The target is a peptidase M1 alanyl aminopeptidase C-terminal domain-containing protein from Pseudomonadota.

Target sequence: MGTPNRIHAVSGGLAANPVNTWSFGVDHFIELAAYLDEKNPILGSRLLQVLSRWYTLAEPQRSQVQQALKALQPKVKSKNVAETLNSLLSI

Starting binder: EEEEEEDEERKILRLLRKFAQMFRQIYRYRGDPELYRRILEKIREEAEKVDKEDELAKVIAEFFREKAEKILAKFLR

This is the structural model for those sequences.
Amino acid sequence: MGTPNRIHAVSGGLAANPVNTWSFGVDHFIELAAYLDEKNPILGSRLLQVLSRWYTLAEPQRSQVQQALKALQPKVKSKNVAETLNSLLSI
Amino acid sequence: EEEEEEDEERKILRLLRKFAQMFRQIYRYRGDPELYRRILEKIREEAEKVDKEDELAKVIAEFFREKAEKILAKFLR
Repeated sequence: MGTPNRIHAVSGGLAANPVNTWSFGVDHFIELAAYLDEKNPILGSRLLQVLSRWYTLAEPQRSQVQQALKALQPKVKSKNVAETLNSLLSI
Repeated sequence: EEEEEEDEERKILRLLRKFAQMFRQIYRYRGDPELYRRILEKIREEAEKVDKEDELAKVIAEFFREKAEKILAKFLR
């Protein structure tokens, strides 16, 4: 009875998601990230980690996300969000 | 059993997509007051469903709800 928590997610299923995974509107994401950079940078950093695999997206979503992340760079003031954002863009 | 390998990233992405899709409807159907009312009600309902112990999910829901209410208030007076 004592072998819990052995089961872990494999992100292969995410790659099988529809190509419209990012159709939610990158503009809303950027607004939210800038808001959290000001109000709660730790949550802002966690939000950006949602995009940790943005480079695996098909075009045109990949370019849209890249452009949005680059547009966000000059707006970010916190160290937390800036470090996460720079990490995402170094891929 | 729910061994879904959904991590926080997928859960948050799904939440963002859900609200953004509802929000997109506001701009698509700007001439119909009844549709605006339905969209706002749906956004409020979904905001109540988020995991209240998940701070990021709460902020996302609140962010979209407030944004939608401000836009609809301008359209519906």

All structures here are computer models, and all effects on binding are predicted from them rather than measured.

Q: Are L16H and R24E worth making in the binder?

A: Probably, yes. A gain in binding is predicted, and this mutant becomes the parent sequence. In helix 1, H16 keeps leucine's contact with target F29, hydrogen-bonds to its backbone and reaches target H28. E24 also bonds to that histidine, where arginine had no lasting partner. The binder shifts, and its A20 loses its packing on target F24. Either new bond could explain the gain.

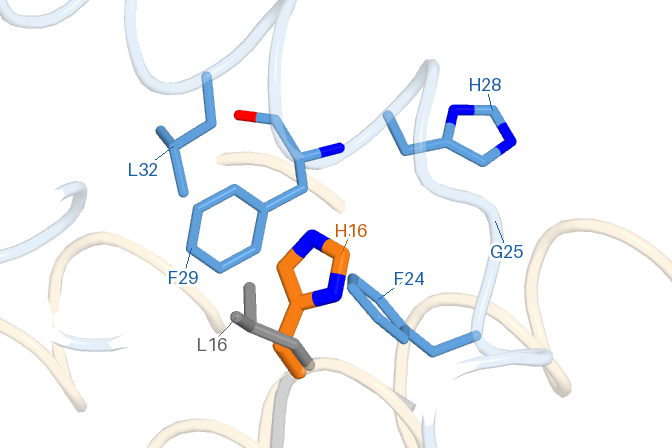
L16H, with the old side chain in gray, the new in orange, and target F24, G25, H28, F29 and L32 in blue. Each close-up shows one of several predicted models, with close polar atoms joined by dashes; a bond that most other predictions lack is treated as absent in the text.

Q: How do L56H and F63V affect recognition of the target?

A: Predicted recognition suffers badly, and the parent sequence stays. In helix 3, L56 rests against target L43, R46 and L47, and F63 against target E31 and L32. The mutant cannot be placed reliably. A polar histidine and a small valine presumably cover these leucines poorly, though either could be responsible.

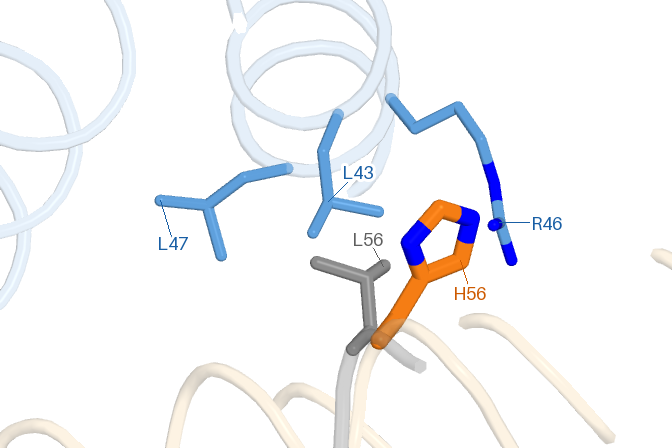
L56H overlaid on the parent's pose, beside target L43, R46 and L47.

Q: After L13Y and F64M, does the binder bind more or less avidly?

A: Far less avidly, the prediction suggests, so both are dropped. L13 in helix 1 meets target W22, F24 and V50, while F64 in helix 3 meets target H28. Tyrosine may be too bulky or polar for that hydrophobic patch, but there is no trustworthy model of the mutant complex to check.

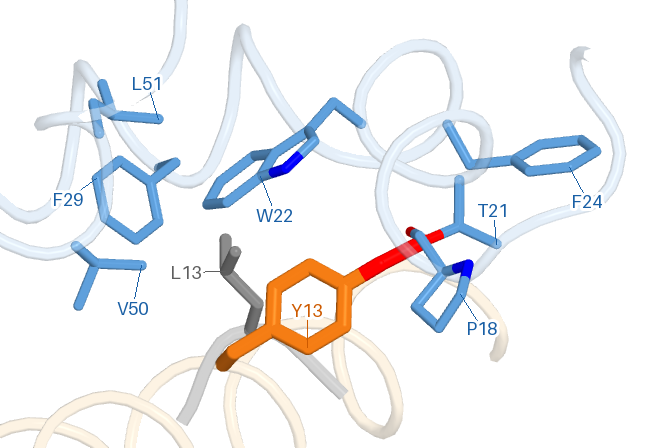
L13Y among target residues including W22, F24 and V50.

Q: Would E9L, L13I, Y29D and F64Y be worthwhile together?

A: Probably not; binding is predicted to fall sharply, and none is kept. Binder positions 9 and 64 still touch target V50 and H28 respectively, and loop position 29 stays off the interface. I13 keeps target V50 but loses W22 and F24, perhaps because isoleucine branches too near its backbone. The binder also moves and exchanges several hydrogen bonds, so the cause is uncertain.

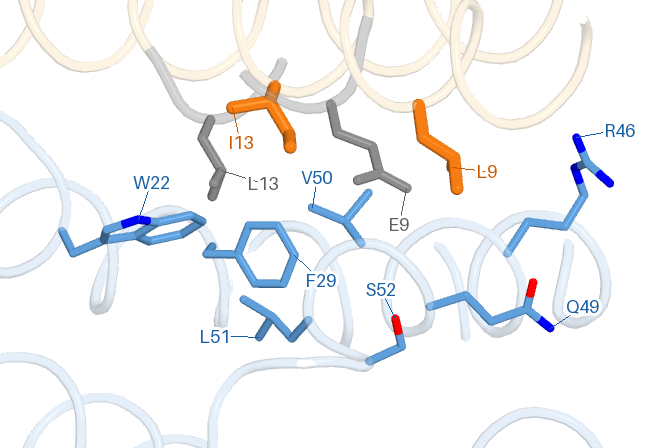
L13I and E9L near target W22, R46, Q49 and V50.

Q: What do A20K and K67R do to recognition?

A: It is predicted to suffer greatly, and both are discarded. A20 in helix 1 grazes target F24 and H28, while K67 in helix 3 forms a salt bridge with target E31. No dependable pose emerges for the mutant. Since arginine preserves the charge, crowding by the long lysine at position 20 seems the likelier problem.

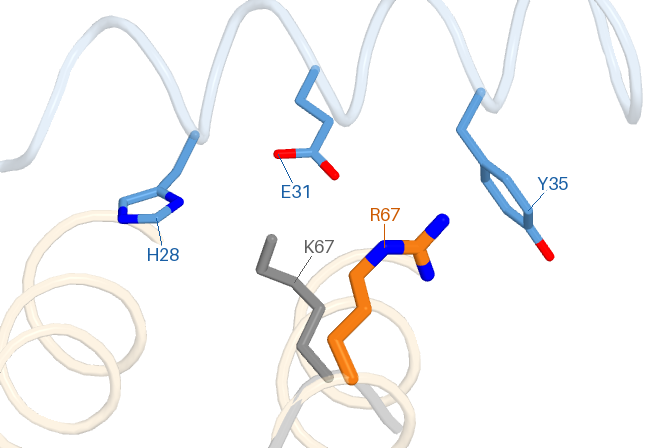
K67R overlaid on the parent's pose, with target H28, E31 and Y35.

Q: With E9N, is binding more or less avid?

A: More avid, by prediction, and N9 joins the parent sequence. This helix 1 residue still lies against target V50 and adds hydrogen bonds to target R46 and the backbone of Q49. An amide can both donate and accept such bonds, which plausibly outweighs the lost contact between binder R17 and target T21.

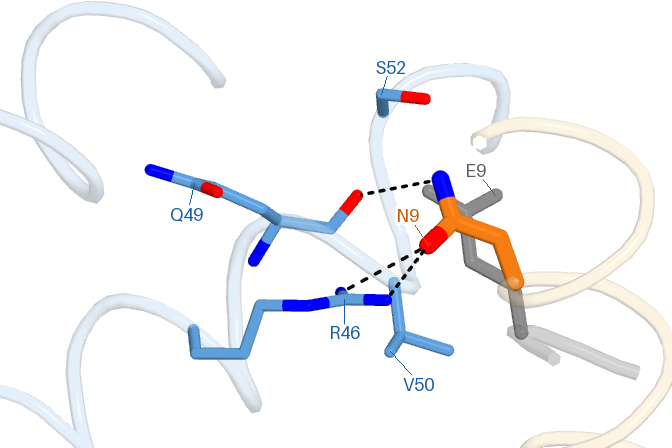
E9N with target R46, Q49, V50 and S52.

Q: Is it worth introducing L56M and F64A?

A: Probably, yes. Binding is expected to improve, and both carry forward. Flexible, hydrophobic M56 covers target L43, R46 and L47 as leucine did, while A64 gives up target H28. The binder resettles, bringing its F63 and E66 onto target Y35, and H16 switches its backbone bond from target F29 to G25. The gain may come from this repositioning.

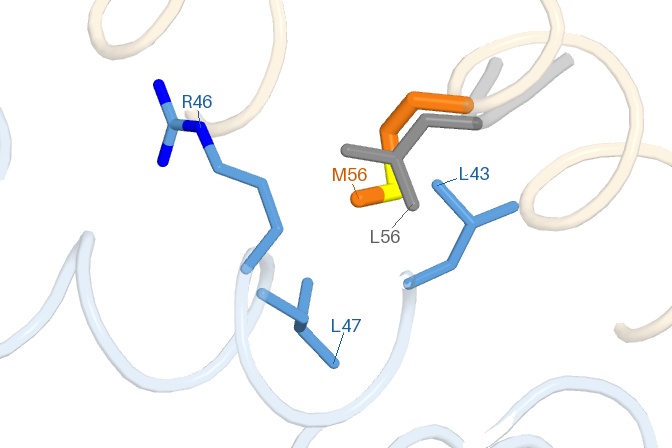
L56M beside target L43, R46 and L47, with the parent overlaid on the new pose.

Q: Can you explain the effect of R17M on recognition?

A: Predicted recognition looks essentially the same, so the parent sequence stands. In helix 1, arginine's hydrogen bond to the backbone of target S23 gives way to methionine packing against target T21 and G25. Polar contacts also appear near the binder's N-terminus, but gains and losses seem to cancel.

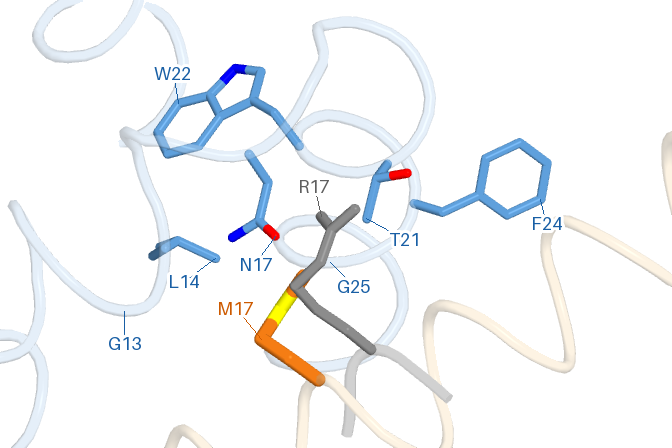
R17M near target N17, T21, W22 and G25.

Q: After R10H, E62D, F63A and E66A, does the binder hold on more or less avidly?

A: Much less avidly in the model, and the set is rejected. Binder F63 spans target H28, E31, L32 and Y35, whereas alanine only brushes L32. A66 loses glutamate's hydrogen bond to target Y35, D62 loses a faint contact there, and position 10 has no firm partner either way. Stripping this face of helix 3 probably explains the loss and the altered pose.

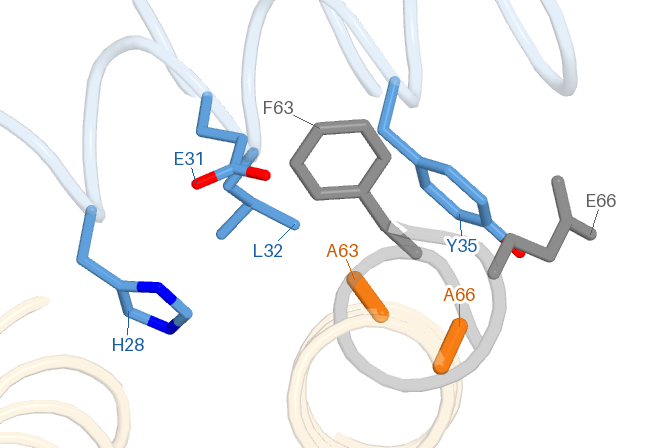
F63A and E66A opposite target H28, E31, L32 and Y35.

Q: What about R17M, A20S, F23I and K74E: are they worth it?

A: Probably, yes. Stronger binding is predicted, making this the new parent sequence. M17 trades arginine's backbone bond for packing against target N17, T21, W22 and G25. S20 stays on target H28, I23 moves from target H28 to F24, and position 74 remains unengaged. In the shifted pose, binder Q21 and E24 reach target T21 and H16 regains its bond to target F29, although hydrogen bonds to target Y35 and H28 go. R17M alone changes little, so the gain apparently needs at least one of its companions.

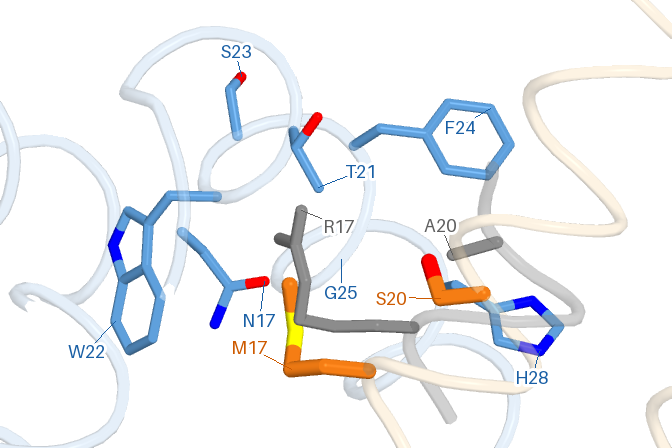
R17M and A20S near target N17, T21, W22, G25 and H28.

Q: How does recognition respond to E6R and L35R?

A: It is predicted to stay much the same, and neither is adopted. Binder position 6 loses its bond to the backbone of target A9 and brings a positive charge near target R53. Position 35, in helix 2, stays out of contact. Solvent may soften the repulsion at this end of helix 1.

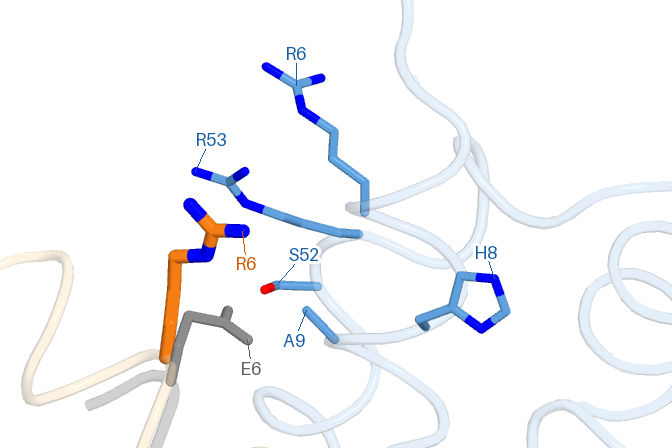
Binder mutation E6R near target H8, A9 and R53.

Q: Do E24D and I60F make binding more or less avid?

A: Far less avid, according to the prediction, so the parent sequence remains. The shorter D24 bonds to target H28 instead of T21. In helix 3, F60 presses on target L32 and L47, where isoleucine only skimmed L32. The binder shifts and gains some contacts, but H16 loses its packing on target H28 and its bond to F29, and M17 loses target W22. Either mutation may be pulling helix 1 out of a better fit.

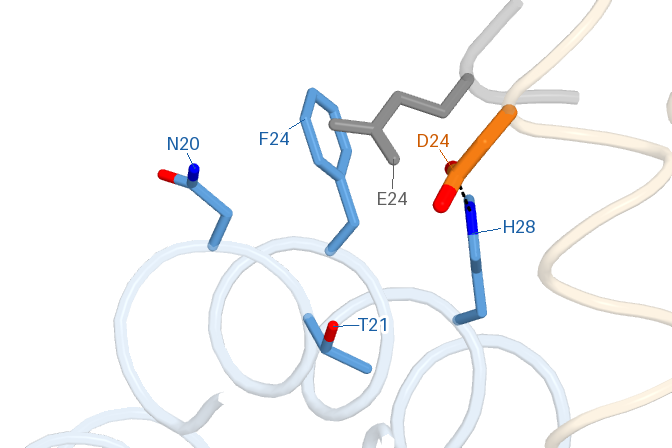
E24D with target N20, T21, F24 and H28.

Q: Are E8Y and K70R worth adding?

A: Not for binding; little change is expected, and they are left out. Y8 in helix 1 leans on target R46, which glutamate hardly reached, while position 70 in helix 3 has no regular partner before or after. The added contact may be too peripheral to matter.

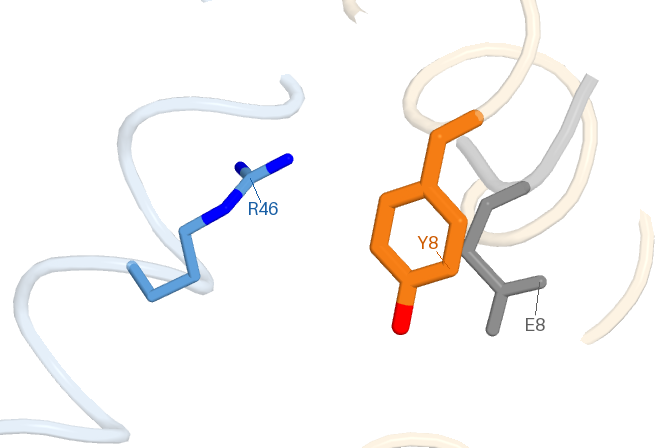
E8Y beside target R46.

Q: What happens to recognition with D7S, E8D, Q21N and M56L?

A: It looks essentially unchanged in the model, so the parent sequence is retained. In helix 1, position 7 stays free, position 8 still grazes target R46, and N21 loosens the contact with target T21. L56 covers target L43, R46 and L47 just as methionine does, suggesting that either hydrophobic side chain serves.

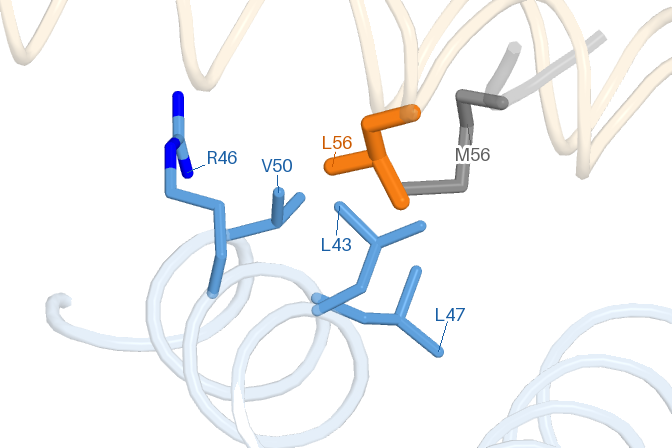
M56L with target L43, R46, L47 and V50.

Q: After E8Y alone, does the binder bind more or less avidly?

A: Apparently neither; predicted binding is about level, and E8 stays. Tyrosine again turns a marginal contact with target R46 into fuller packing, and this time there is no second mutation that could mask a benefit.

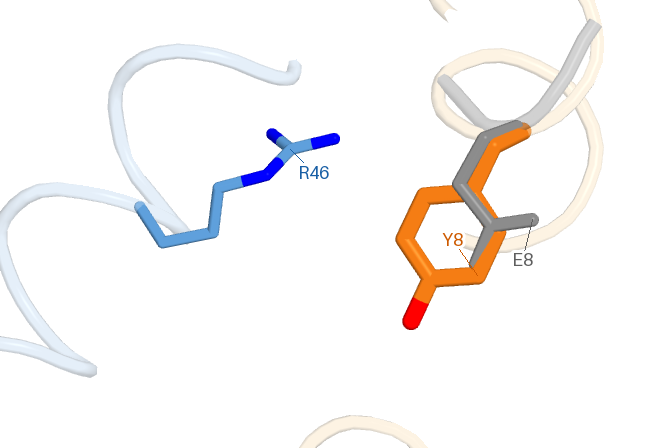
E8Y and target R46, with the parent overlaid on the new pose.

Q: Is a mutant with H16Y, M17V, S20T and E24D worth making?

A: Probably not; a steep fall in binding is predicted, and it is set aside. Y16 keeps histidine's backbone bonds and adds packing against target G25 and L32, and T20 still meets target H28. However, V17 loses all of methionine's contacts, and D24 loses the bond to target T21 and most of its hold on F24. As the binder moves, its Q21, I23 and V59 shed contacts too. The shorter side chains at 17 and 24 are plausible causes, though neither is tested alone.

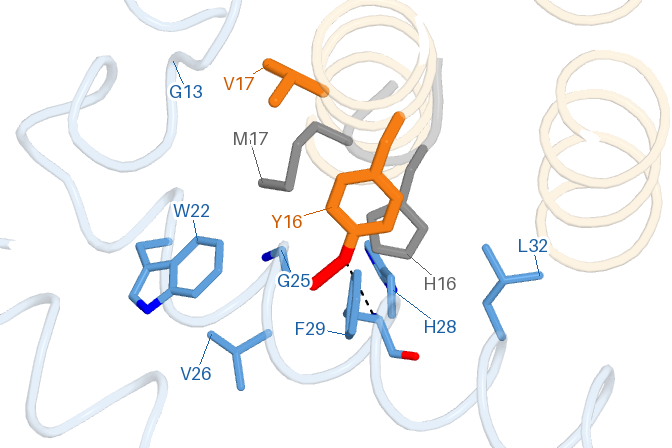
H16Y and M17V near target W22, G25, H28, F29 and L32.

Q: How does I71L affect recognition?

A: Computed recognition is about the same, and I71 is kept. Neither side chain at this helix 3 position contacts the target consistently, which may explain the tolerance. Binder E24 loses its bond to target T21 without evident cost.

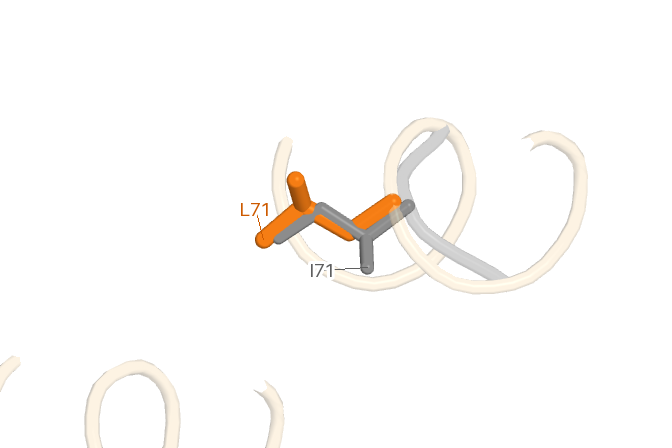
I71L, with the parent overlaid on the new pose and no target residue near enough to draw.

The best design overall combines E9N, L16H, R17M, A20S, F23I, R24E, L56M, F64A and K74E. Its interface is modelled with confidence, and it is predicted to bind far better than the starting binder.

Final sequence: EEEEEEDENRKILRLHMKFSQMIEQIYRYRGDPELYRRILEKIREEAEKVDKEDEMAKVIAEFAREKAEKILAEFLR

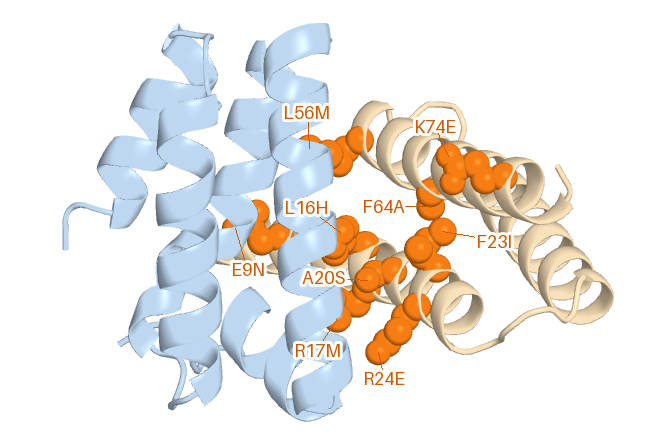
The final complex, with the target in pale blue, the binder in pale orange and the mutated side chains as orange spheres.

The predictions favor a binder that grips this target through helices 1 and 3. On helix 1, they favor asparagine at 9 to bond with target R46, leucine at 13 against target W22 and V50, and histidine at 16 to bond with the target backbone at G25 and F29. In combination, they also favor a long hydrophobic side chain at 17, a small one at 20, and isoleucine at 23 and glutamate at 24 beside target F24. On helix 3, they favor leucine or methionine at 56 for target L43 and L47, and phenylalanine at 63 across target L32 and Y35, with lysine retained at 67 opposite target E31. Position 64 needs no aromatic ring.

Changes at binder positions 6 to 8, 35, 70 and 71 offer little predicted benefit. Those to avoid, on the evidence of combined mutants only, are replacing L13, shortening 17 or 24, adding bulk at 20 or 60, placing histidine at 56, and removing the ring at 63.